# Mutating a minibinder against a Pedobacter anti-sigma regulatory factor

The starting design was a 77-residue minibinder that laid two helices against an anti-sigma regulatory factor from Pedobacter, or possibly one domain of that protein.

Target: MNHLPISIPIEIPETADGLYQVSSSVLEKLRSYGVHNAGLLRKVRLVLIEMATNFLKHVTDARARMLVTLDVEQLTICKTYTGSPLRFFCEEAGFPFPAGTTELHISFGKNNNHLIAVQGPYSFRFLNPLVDETSIELLPESYGLSIITHASERFVYAYEPQTHRNEFMAVLNITGS

Starting design: MKKTEKERERKREREEDMKFLKRALKFLKKALEKRQRAMKANGDDDEKEKKYIKLLKYKIKEIEELLEEAEEEMEEQ

Structure prediction before any mutation:
């Protein structure tokens, strides 16, 4: 009973059938540790699906790994891989972000625009997707970032220059849901 | 008084979640249609593209299930 936090490592499957099996297994394990809120479990399933699929096609994330961590008040879903830092277009700044930078608008391509809050020279939090309601060129390859941002309490990207480690982390609150 | 305000906020949040999911579903369905047409026009021997199409179909199915579950929750109140 008092065995928190727990971690559930995930090898990212290459097929939809494998993804279904992994997400179902993760959800069942979370239930066995007392996570029963249907709304939370649906958000977890949504985030798992989006993180396990390559939501940025131009990022080489071979051998990416995922980890689900369940703690008392929070559930986190992380995707990590080794490679170049995330590439985006921003008129005002790029990595490393200058000191004092707070909020930026970045783009991963047409109709894939995001407001972010800078957390450090190589780190930011996704705030709200800048999805224009009238966006007609609907290429959803990168829409997964918007889905994760909506489903989670906090969604953060961080890059470690010395190790070339990239991390996407979604945090979901367990209490009050 | 405070409970009533919290209940109104939760209802708004669920309605916004459903609206977002419906919008996401619309986008994914259009993306699926576009990719299927492109594969048909350019030949359909690309195994990577076949995998992406199958994953899009899976995502669409999952979001449809999430919407159905959320609708059932609203009716149970």
């Amino acid at each position: 009973m008092n065995h928190l936090p727990i971690s559930i490592p995930i090898e990212i499957p290459e097929t939809a059938d494998g993804l279904y099996q992994v997400s179902s297994s993760v959800l069942e394990k979370l239930r066995s540790y007392g996570v029963h809120n249907a709304g939370l479990l649906r958000k977890v399933r949504l985030v798992l699906i989006e993180m396990a699929t390559n939501f940025l096609k131009h990022v080489t994330d071979a051998r990416a790994r995922m980890l689900v961590t369940l703690d008392v008040e929070q559930l986190t879903i992380c995707k990590t891989y080794t490679g170049s830092p995330l590439r985006f277009f921003c008129e005002e700044a790029g990595f490393p972000f200058p000191a004092g930078t707070t909020e930026l608008h970045i783009s991963f391509g047409k109709n894939n625009n995001h407001l972010i809050a800078v957390q450090g020279p190589y780190s930011f939090r996704f705030l709200n997707p800048l999805v224009d309601e009238t966006s007609i060129e609907l290429l959803p390859e990168s829409y997964g970032l918007s889905i994760i941002t909506h489903a989670s309490e906090r969604f953060v990207y961080a890059y470690e220059p010395q190790t070339h480690r990239n991390e996407f982390m979604a945090v979901l609150n367990i209490t009050g849901s | 008084m405070k409970k009533t305000e919290k209940e109104r906020e939760r209802k708004r949040e669920r309605e916004e979640d459903m609206k977002f999911l419906k919008r996401a579903l619309k986008f994914l369905k259009k993306a699926l249609e576009k990719r299927q047409r492109a594969m048909k026009a350019n030949g359909d021997d690309d195994e990577k593209e076949k995998k992406y199409i199958k994953l899009l179909k899976y995502k669409i199915k999952e979001i449809e299930e999430l919407l159905e579950e959320a609708e059932e929750e609203m009716e149970e109140q």

On the binder's first helix, Phe20, Ala24 and Phe27 covered the target surface around Tyr143 and Ile147. On its second, Tyr58 lay among target Ala16, Leu19, Tyr20 and Ile49, while Lys59, Glu62 and the pair Glu69 and Glu73 formed salt bridges with target Glu50, Arg45 and Arg42, respectively.

Every structure and outcome here came from computer prediction, and none from an assay. Each mutant was built on, and compared with, the parent sequence, meaning the best design up to that point.

## Ala24Leu and Leu66Tyr

Ala24Leu with Leu66Tyr was predicted to impair binding. Both larger side chains kept their old partners: target Tyr143 and Ile147 for position 24, and target Arg42 and Leu46 for position 66. Binder Leu28 reached target Tyr143, while binder Leu55 left target Ala16. These modest changes did not explain the setback.

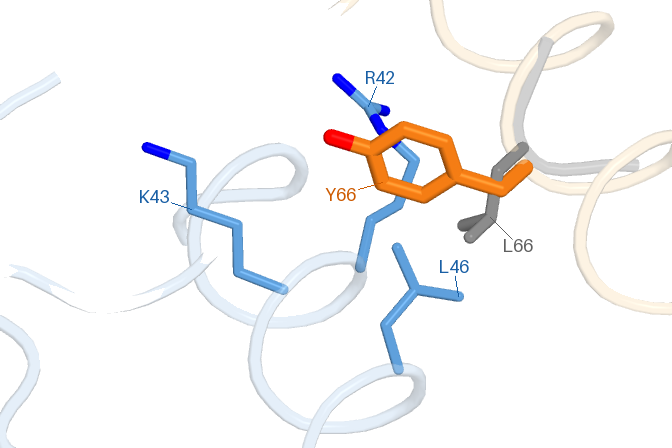
Leu66Tyr beside target Arg42, Lys43 and Leu46, with the old side chain gray, the new one orange and target residues blue. Here and below, any dashes link polar atoms that lie close in one sampled model; the text follows the consensus of the predictions, so the two can differ.

## Glu62Arg and Glu69Lys

This mutant, carrying Glu62Arg and Glu69Lys, was far less likely to bind, by the model, which could not place it reliably. The glutamates had paired with target Arg45 and Arg42. Reversing both charges probably turned attraction into repulsion along this basic stretch of the target.

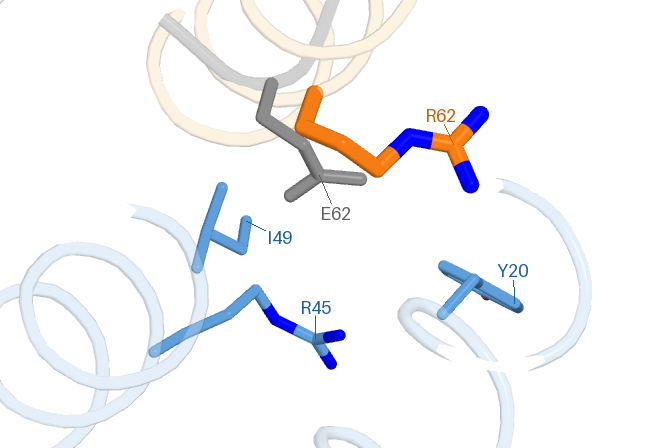
Glu62Arg with target Tyr20, Arg45 and Ile49.

## Arg23Phe, Arg35Phe and Glu73Asn

Together, Arg23Phe, Arg35Phe and Glu73Asn were expected to hurt badly, and the docking became uncertain. Binder Arg23 had hydrogen-bonded to the backbone of target Asp132, and binder Glu73 had paired with target Arg42. Losing these may have outweighed any relief from removing binder Arg35, which sat near the like charge of target Lys57.

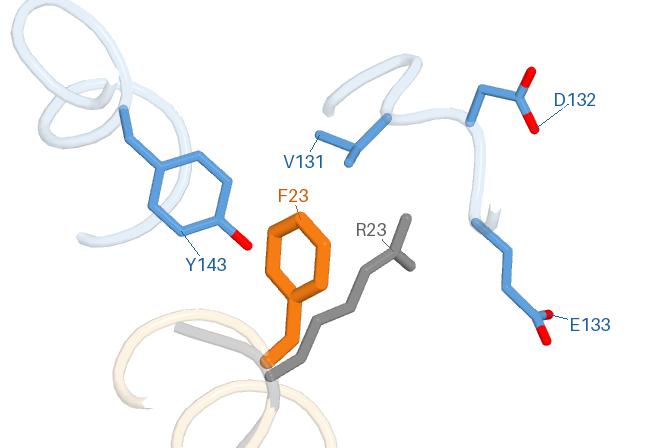
Arg23Phe, laid onto the earlier design's pose, with target Val131, Asp132, Glu133 and Tyr143.

## Lys2Asn and Leu28Tyr

Lys2Asn and Leu28Tyr were predicted to improve binding, and both entered the parent sequence. Binder Leu28 had only grazed target Pro140, whereas tyrosine rested against target Ile147 and hydrogen-bonded to target Glu50. Binder Leu21 also met target Leu46. Position 2 made no lasting contact either way, so the tyrosine, offering both a ring and a hydroxyl, was the likelier cause, though it was not tested alone.

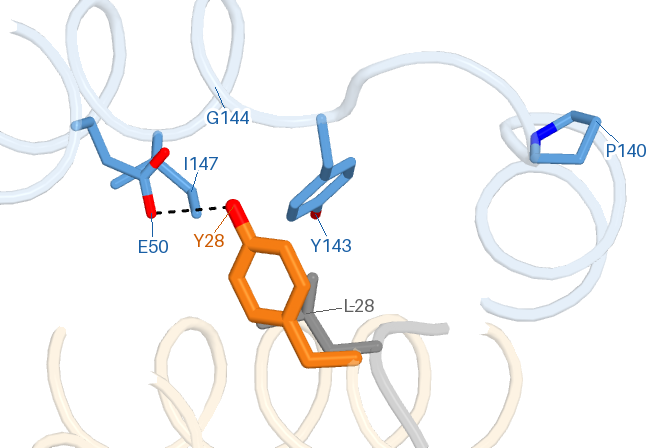
Leu28Tyr with target Glu50, Pro140, Tyr143 and Ile147.

## Phe20Tyr, Lys59Met and Glu73Gln

The combination of Phe20Tyr, Lys59Met and Glu73Gln was expected to hurt. The new tyrosine hydrogen-bonded to the backbone of target Ser146 and Ile147. However, methionine gave up binder Lys59's salt bridge to target Glu50 and hydrogen bond to target Thr53, and glutamine lost target Arg42. The binder also moved, drawing its Tyr58 away from target Leu19 and Ile49. The new bonds apparently did not repay these losses.

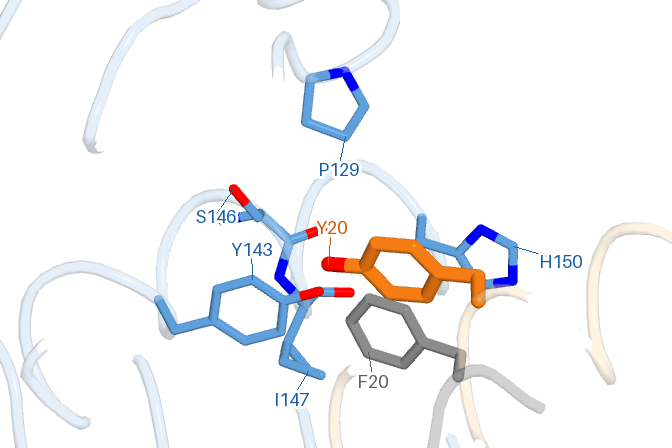
Phe20Tyr with target Tyr143, Ser146, Ile147 and His150.

## Tyr58Trp and Glu73Thr

By the model, Tyr58Trp with Glu73Thr made binding less likely. Tryptophan kept target Leu19, Tyr20 and Ile49 but lost Ala16, and threonine dropped the salt bridge to target Arg42. A poorer fit for the bigger ring or the missing charge could have been responsible.

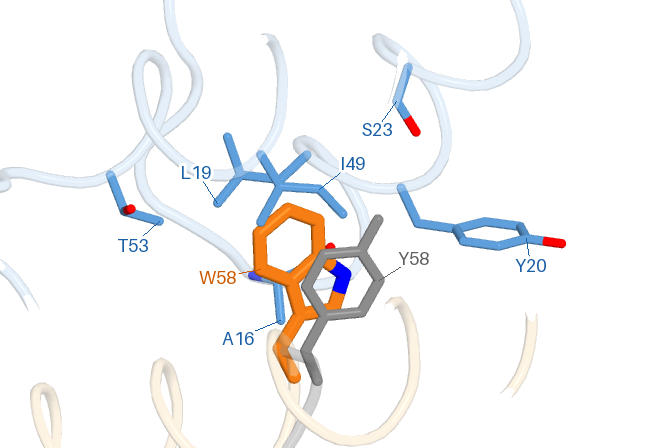
Tyr58Trp with target Ala16, Leu19, Tyr20 and Ile49.

## Lys59Arg and Ala70Asn

Lys59Arg and Ala70Asn were predicted to impair binding. Arginine preserved the bonds to target Glu50 and Thr53, while position 70 lost a faint touch on target Arg42. The binder settled differently, gaining salt bridges elsewhere but separating its Tyr58 from target Leu19 and its Glu62 from target Ile49. Keeping the charge may not have sufficed once nearby packing was disturbed.

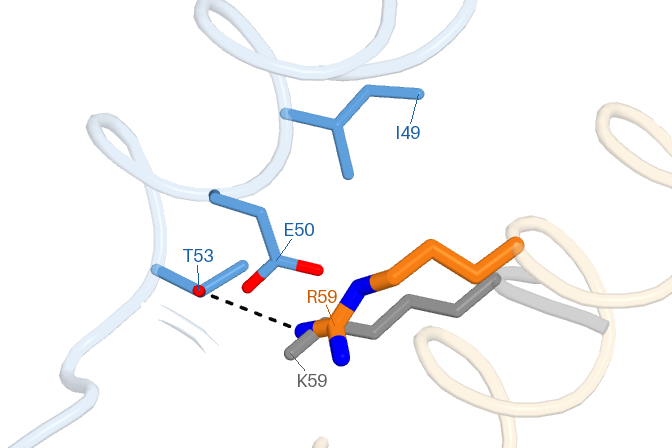
Lys59Arg with target Ile49, Glu50 and Thr53.

## Arg10Gln, Tyr58Gly and Lys59Leu

With Arg10Gln, Tyr58Gly and Lys59Leu, the design was far less likely to bind, by the model. Glycine replaced the ring's broad packing with only a backbone hydrogen bond to target Tyr20, and it also tends to destabilize helices. Leucine kept target Ile49 but could not bond to target Glu50 or Thr53. Position 10 stayed off the interface, so stripping the two neighboring side chains probably did the damage.

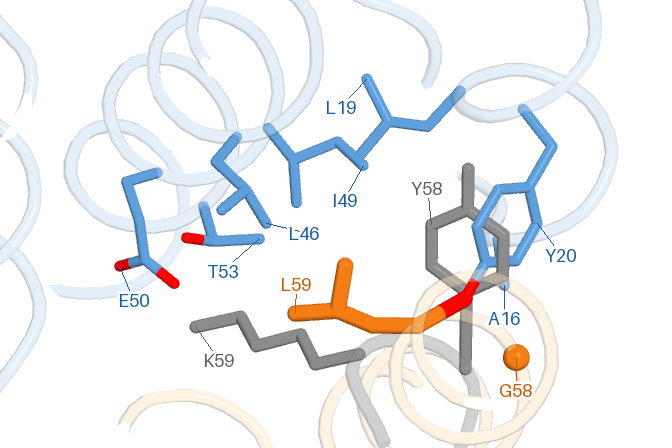
Lys59Leu and Tyr58Gly with target Ala16, Leu19, Tyr20, Ile49, Glu50 and Thr53.

## Glu9Ile, Glu62Ala and Glu73Gln

Glu9Ile, Glu62Ala and Glu73Gln were expected to hurt as a set. Position 9 had no stable partner, but the other mutations removed salt bridges to target Arg45 and Arg42. Alanine touched target Leu46 instead, and the binder slid, losing packing from its Leu21 and Tyr58. This again suggested that the target's arginines needed acidic partners.

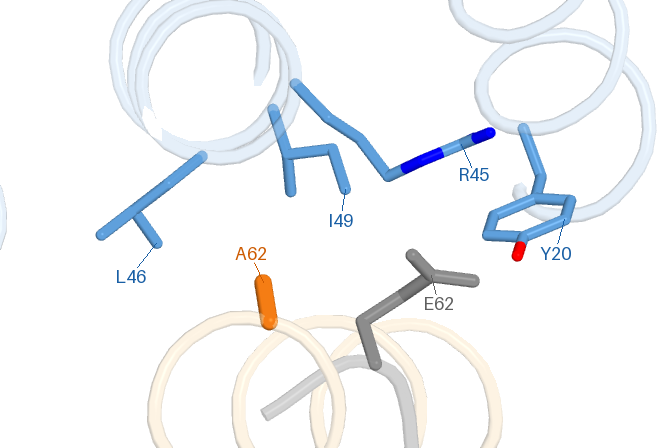
Glu62Ala with target Arg45, Leu46 and Ile49.

## Glu13Phe, Lys30Tyr and Tyr58Leu

Predicted binding was impaired by Glu13Phe, Lys30Tyr and Tyr58Leu. Binder Tyr30 found new contacts with target Ile136 and Glu137, but binder Phe13 forfeited a salt bridge to target Lys43. Leucine at 58 reached target Tyr20 and Ile49 while missing Ala16 and Leu19, so it may have been too small to cover that patch.

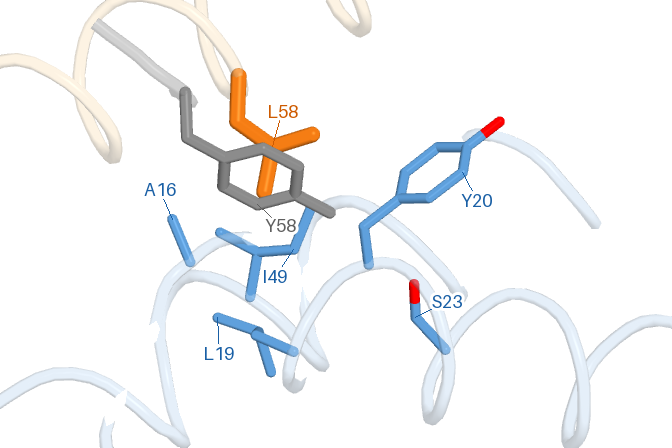
Tyr58Leu with target Ala16, Leu19, Tyr20 and Ile49.

## Leu55Ile and Leu66Phe

Leu55Ile with Leu66Phe was expected to help, and this mutant became the parent sequence. Isoleucine traded target Ala16 for Leu19 while keeping Thr53. Phenylalanine traded target Arg45 for Lys43 while keeping Arg42 and Leu46, and a flat ring can sit well against the long carbon stems of basic residues. The earlier tyrosine at 66 had fared differently, perhaps because of its hydroxyl or the accompanying Ala24Leu.

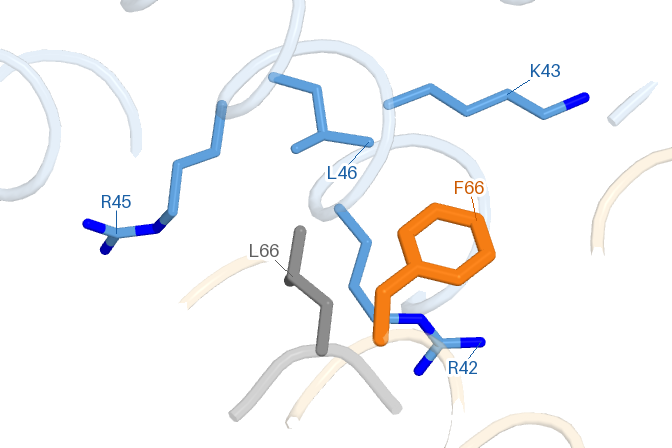
Leu66Phe with target Arg42, Lys43, Arg45 and Leu46.

## Phe27Ile, Lys34Arg and Glu73Asp

Phe27Ile, Lys34Arg and Glu73Asp left predicted binding essentially unchanged and were not kept. Isoleucine held target Tyr143 and exchanged Pro140 for Leu138. Arginine merely brushed target Glu137 and Leu138, and aspartate maintained the salt bridge to target Arg42. Each position retained its chemical character, which plausibly explained the tolerance.

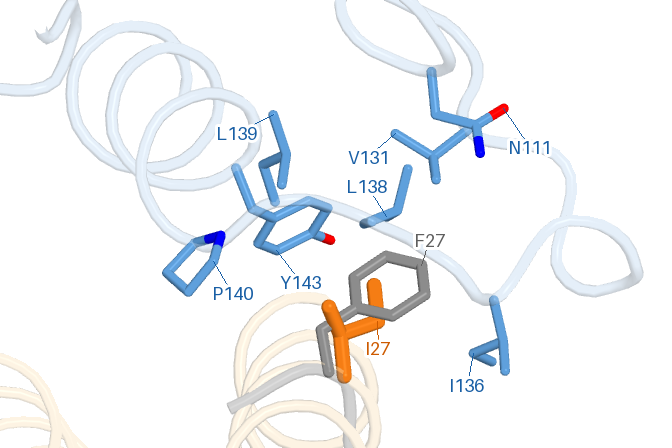
Phe27Ile with target Leu138, Pro140 and Tyr143.

## Glu16Thr, Asp17Arg and Phe27Tyr

The model made the Glu16Thr, Asp17Arg and Phe27Tyr mutant less likely to bind. Binder Asp17 had paired with target Lys43 and hydrogen-bonded to target His150, whereas arginine brought a positive charge close to that lysine. Position 16 still only skimmed target His150, and binder Tyr27 gained a hydrogen bond to the backbone of target Ile136. Repulsion was the most obvious suspect.

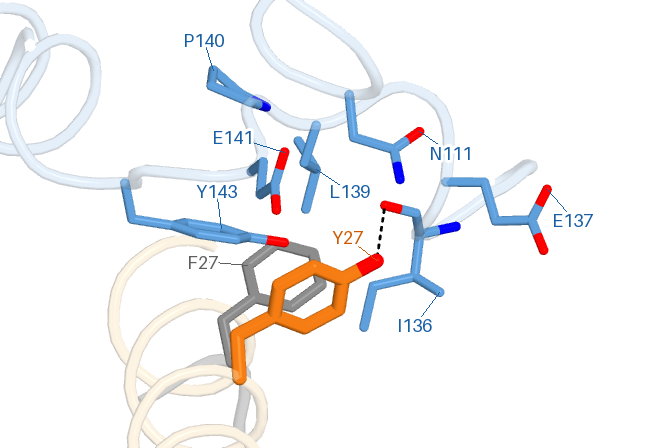
Phe27Tyr with target Ile136, Pro140 and Tyr143.

## Glu16Asn and Asp17Thr

Glu16Asn with Asp17Thr was expected to make little difference, and the parent sequence stayed. Both new residues only grazed target His150, and the salt bridge to target Lys43 disappeared, while binder Leu21 gained target Ile147. That bridge therefore seemed dispensable, supporting the idea that arginine at 17 had done harm by adding repulsion.

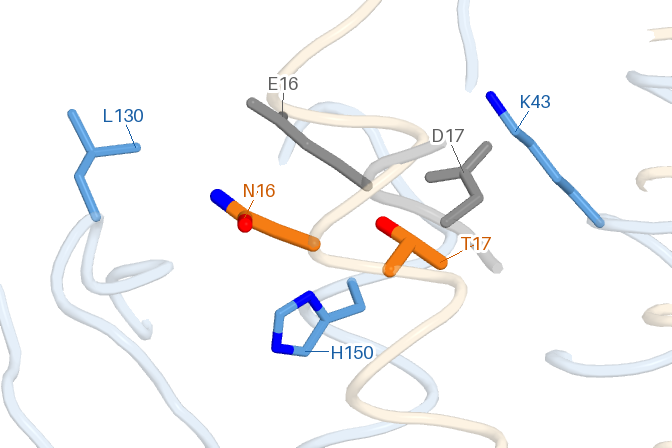
Asp17Thr and Glu16Asn with target Lys43, Leu130 and His150.

## Phe27Ile, Ile55Leu and Tyr58Phe

Phe27Ile, Ile55Leu and Tyr58Phe were predicted to improve binding, and all were carried forward. Binder Ile27 lay against target Ile136, Leu139 and Tyr143, while binder Leu55 kept target Thr53 but lost Leu19. Phenylalanine at 58 shed a hydrogen bond to target Ser23 yet retained target Ala16, Leu19, Tyr20 and Ile49. The ring thus appeared to matter more than the hydroxyl, although the contacts did not reveal the source of the gain.

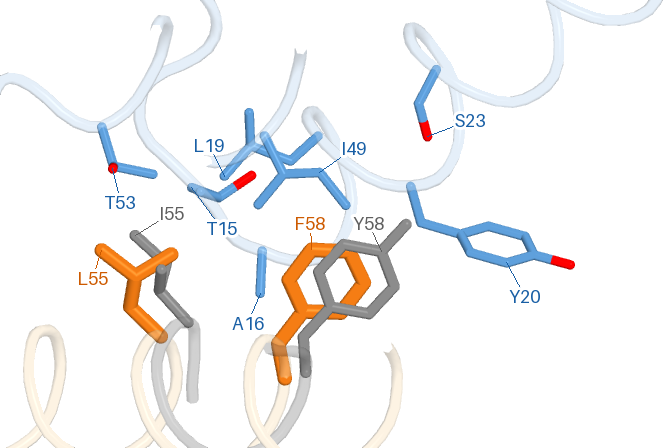
Tyr58Phe and Ile55Leu with target Ala16, Leu19, Tyr20, Ser23, Ile49 and Thr53.

## Arg23Lys, Lys34Arg and Leu55Ile

Adding Arg23Lys, Lys34Arg and Leu55Ile made binding more likely, by the model, and gave a new parent sequence. Lysine moved position 23's salt bridge from target Glu133 to Asp132, and binder Arg34 had no lasting partner. Isoleucine at 55 recovered target Leu19, and binder Lys59 regained target Ile49. Fuller packing may have helped, but swaps in both directions at 55 had accompanied predicted gains, so isoleucine's own share was unclear.

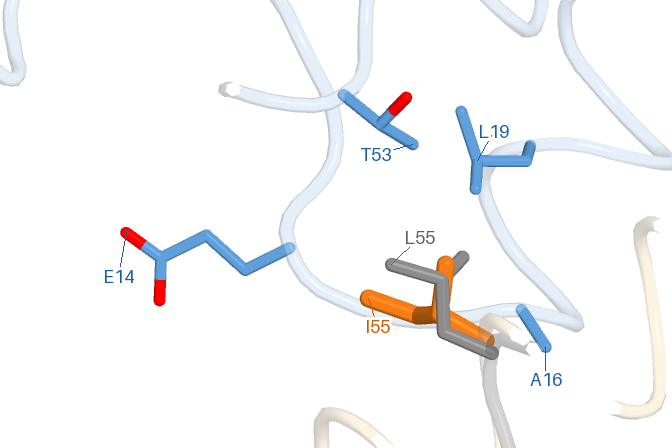
Leu55Ile with target Glu14, Ala16, Leu19 and Thr53.

## Arg35Lys, Ala38Glu and Tyr52Asn

No clear change in binding was predicted for Arg35Lys, Ala38Glu and Tyr52Asn, so they were dropped. Binder Lys35 formed a salt bridge with target Glu141, position 38 stayed clear, and position 52 lost light contacts with target Pro140 and Glu141. Binder Ile27 also left target Leu138. A new ion pair at the rim, where water competes, may have been worth little.

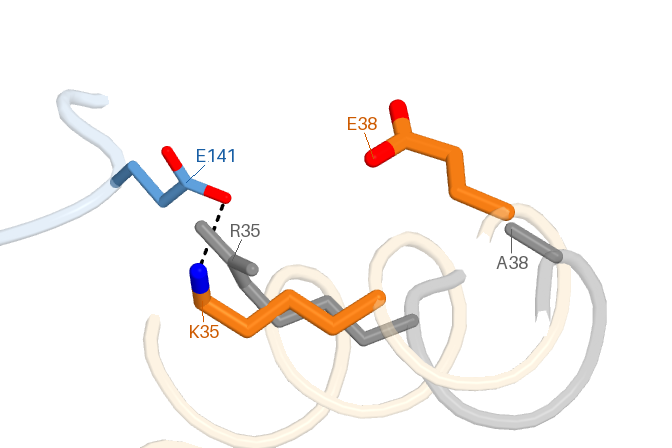
Arg35Lys and Ala38Glu with target Glu141.

## Glu62Met and Glu73Asp

Glu62Met with Glu73Asp was expected to hurt and was not retained. Methionine lay against target Arg45, Leu46 and Ile49 but could not form glutamate's salt bridge to Arg45. Aspartate still paired with target Arg42 and had been tolerated earlier, which pointed to the lost charge at 62 as the likelier cause.

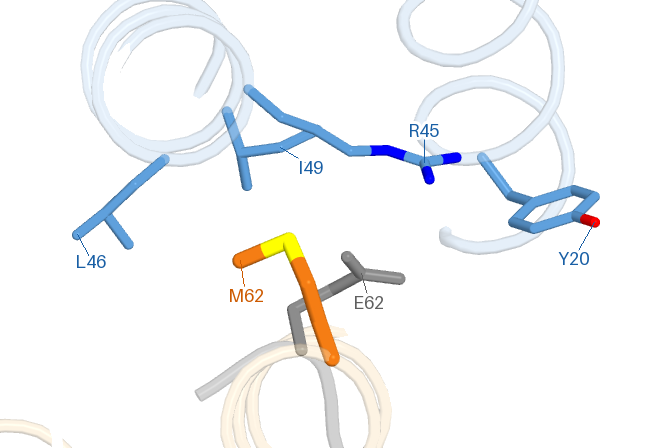
Glu62Met with target Arg45, Leu46 and Ile49.

## The final design

The best design was the parent sequence produced by Arg23Lys, Lys34Arg and Leu55Ile. Relative to the start, it carried Lys2Asn, Arg23Lys, Phe27Ile, Leu28Tyr, Lys34Arg, Leu55Ile, Tyr58Phe and Leu66Phe. The model placed it confidently and judged it far more likely to bind than the starting design.

Final design: MNKTEKERERKREREEDMKFLKKALKIYKKALERRQRAMKANGDDDEKEKKYIKILKFKIKEIEEFLEEAEEEMEEQ

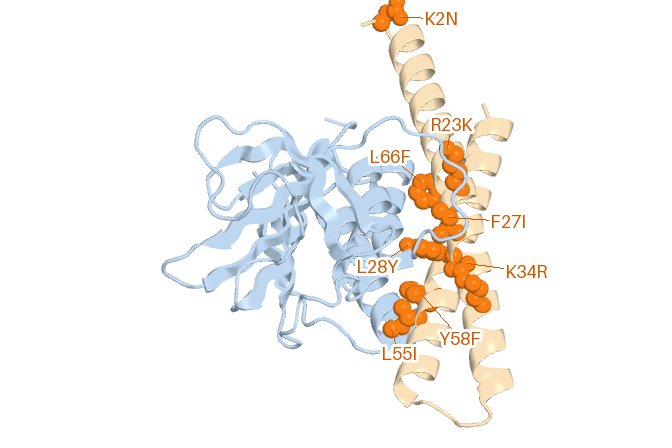
The whole final complex, with the target pale blue, the binder pale orange and side chains that differ from the start as orange spheres.

## What this target wanted from a binder

Because mutations always came in groups, preferences at single positions remained inferences. On the first helix, the predictions favored nonpolar cover for the surface around target Tyr143 and Ile147, supplied by binder Phe20, Leu21, Ala24 and Ile27. They also favored a tyrosine at 28 reaching target Glu50, and a basic residue at 23 beside target Asp132.

On the second helix, they favored isoleucine or leucine at 55, a six-membered ring at 58 over target Ala16, Leu19, Tyr20 and Ile49, and phenylalanine at 66 against target Leu46. The preferred charges complemented the target: lysine at 59 for its Glu50, glutamate at 62 for its Arg45, and an acid at 73 for its Arg42.

The predictions argued against positive charges at binder positions 17, 62 and 69, which faced the target's basic residues. They likewise disfavored shrinking position 58 to leucine or glycine, enlarging it to tryptophan, or giving up the charges at 59, 62 and 73, even in exchange for more nonpolar contact.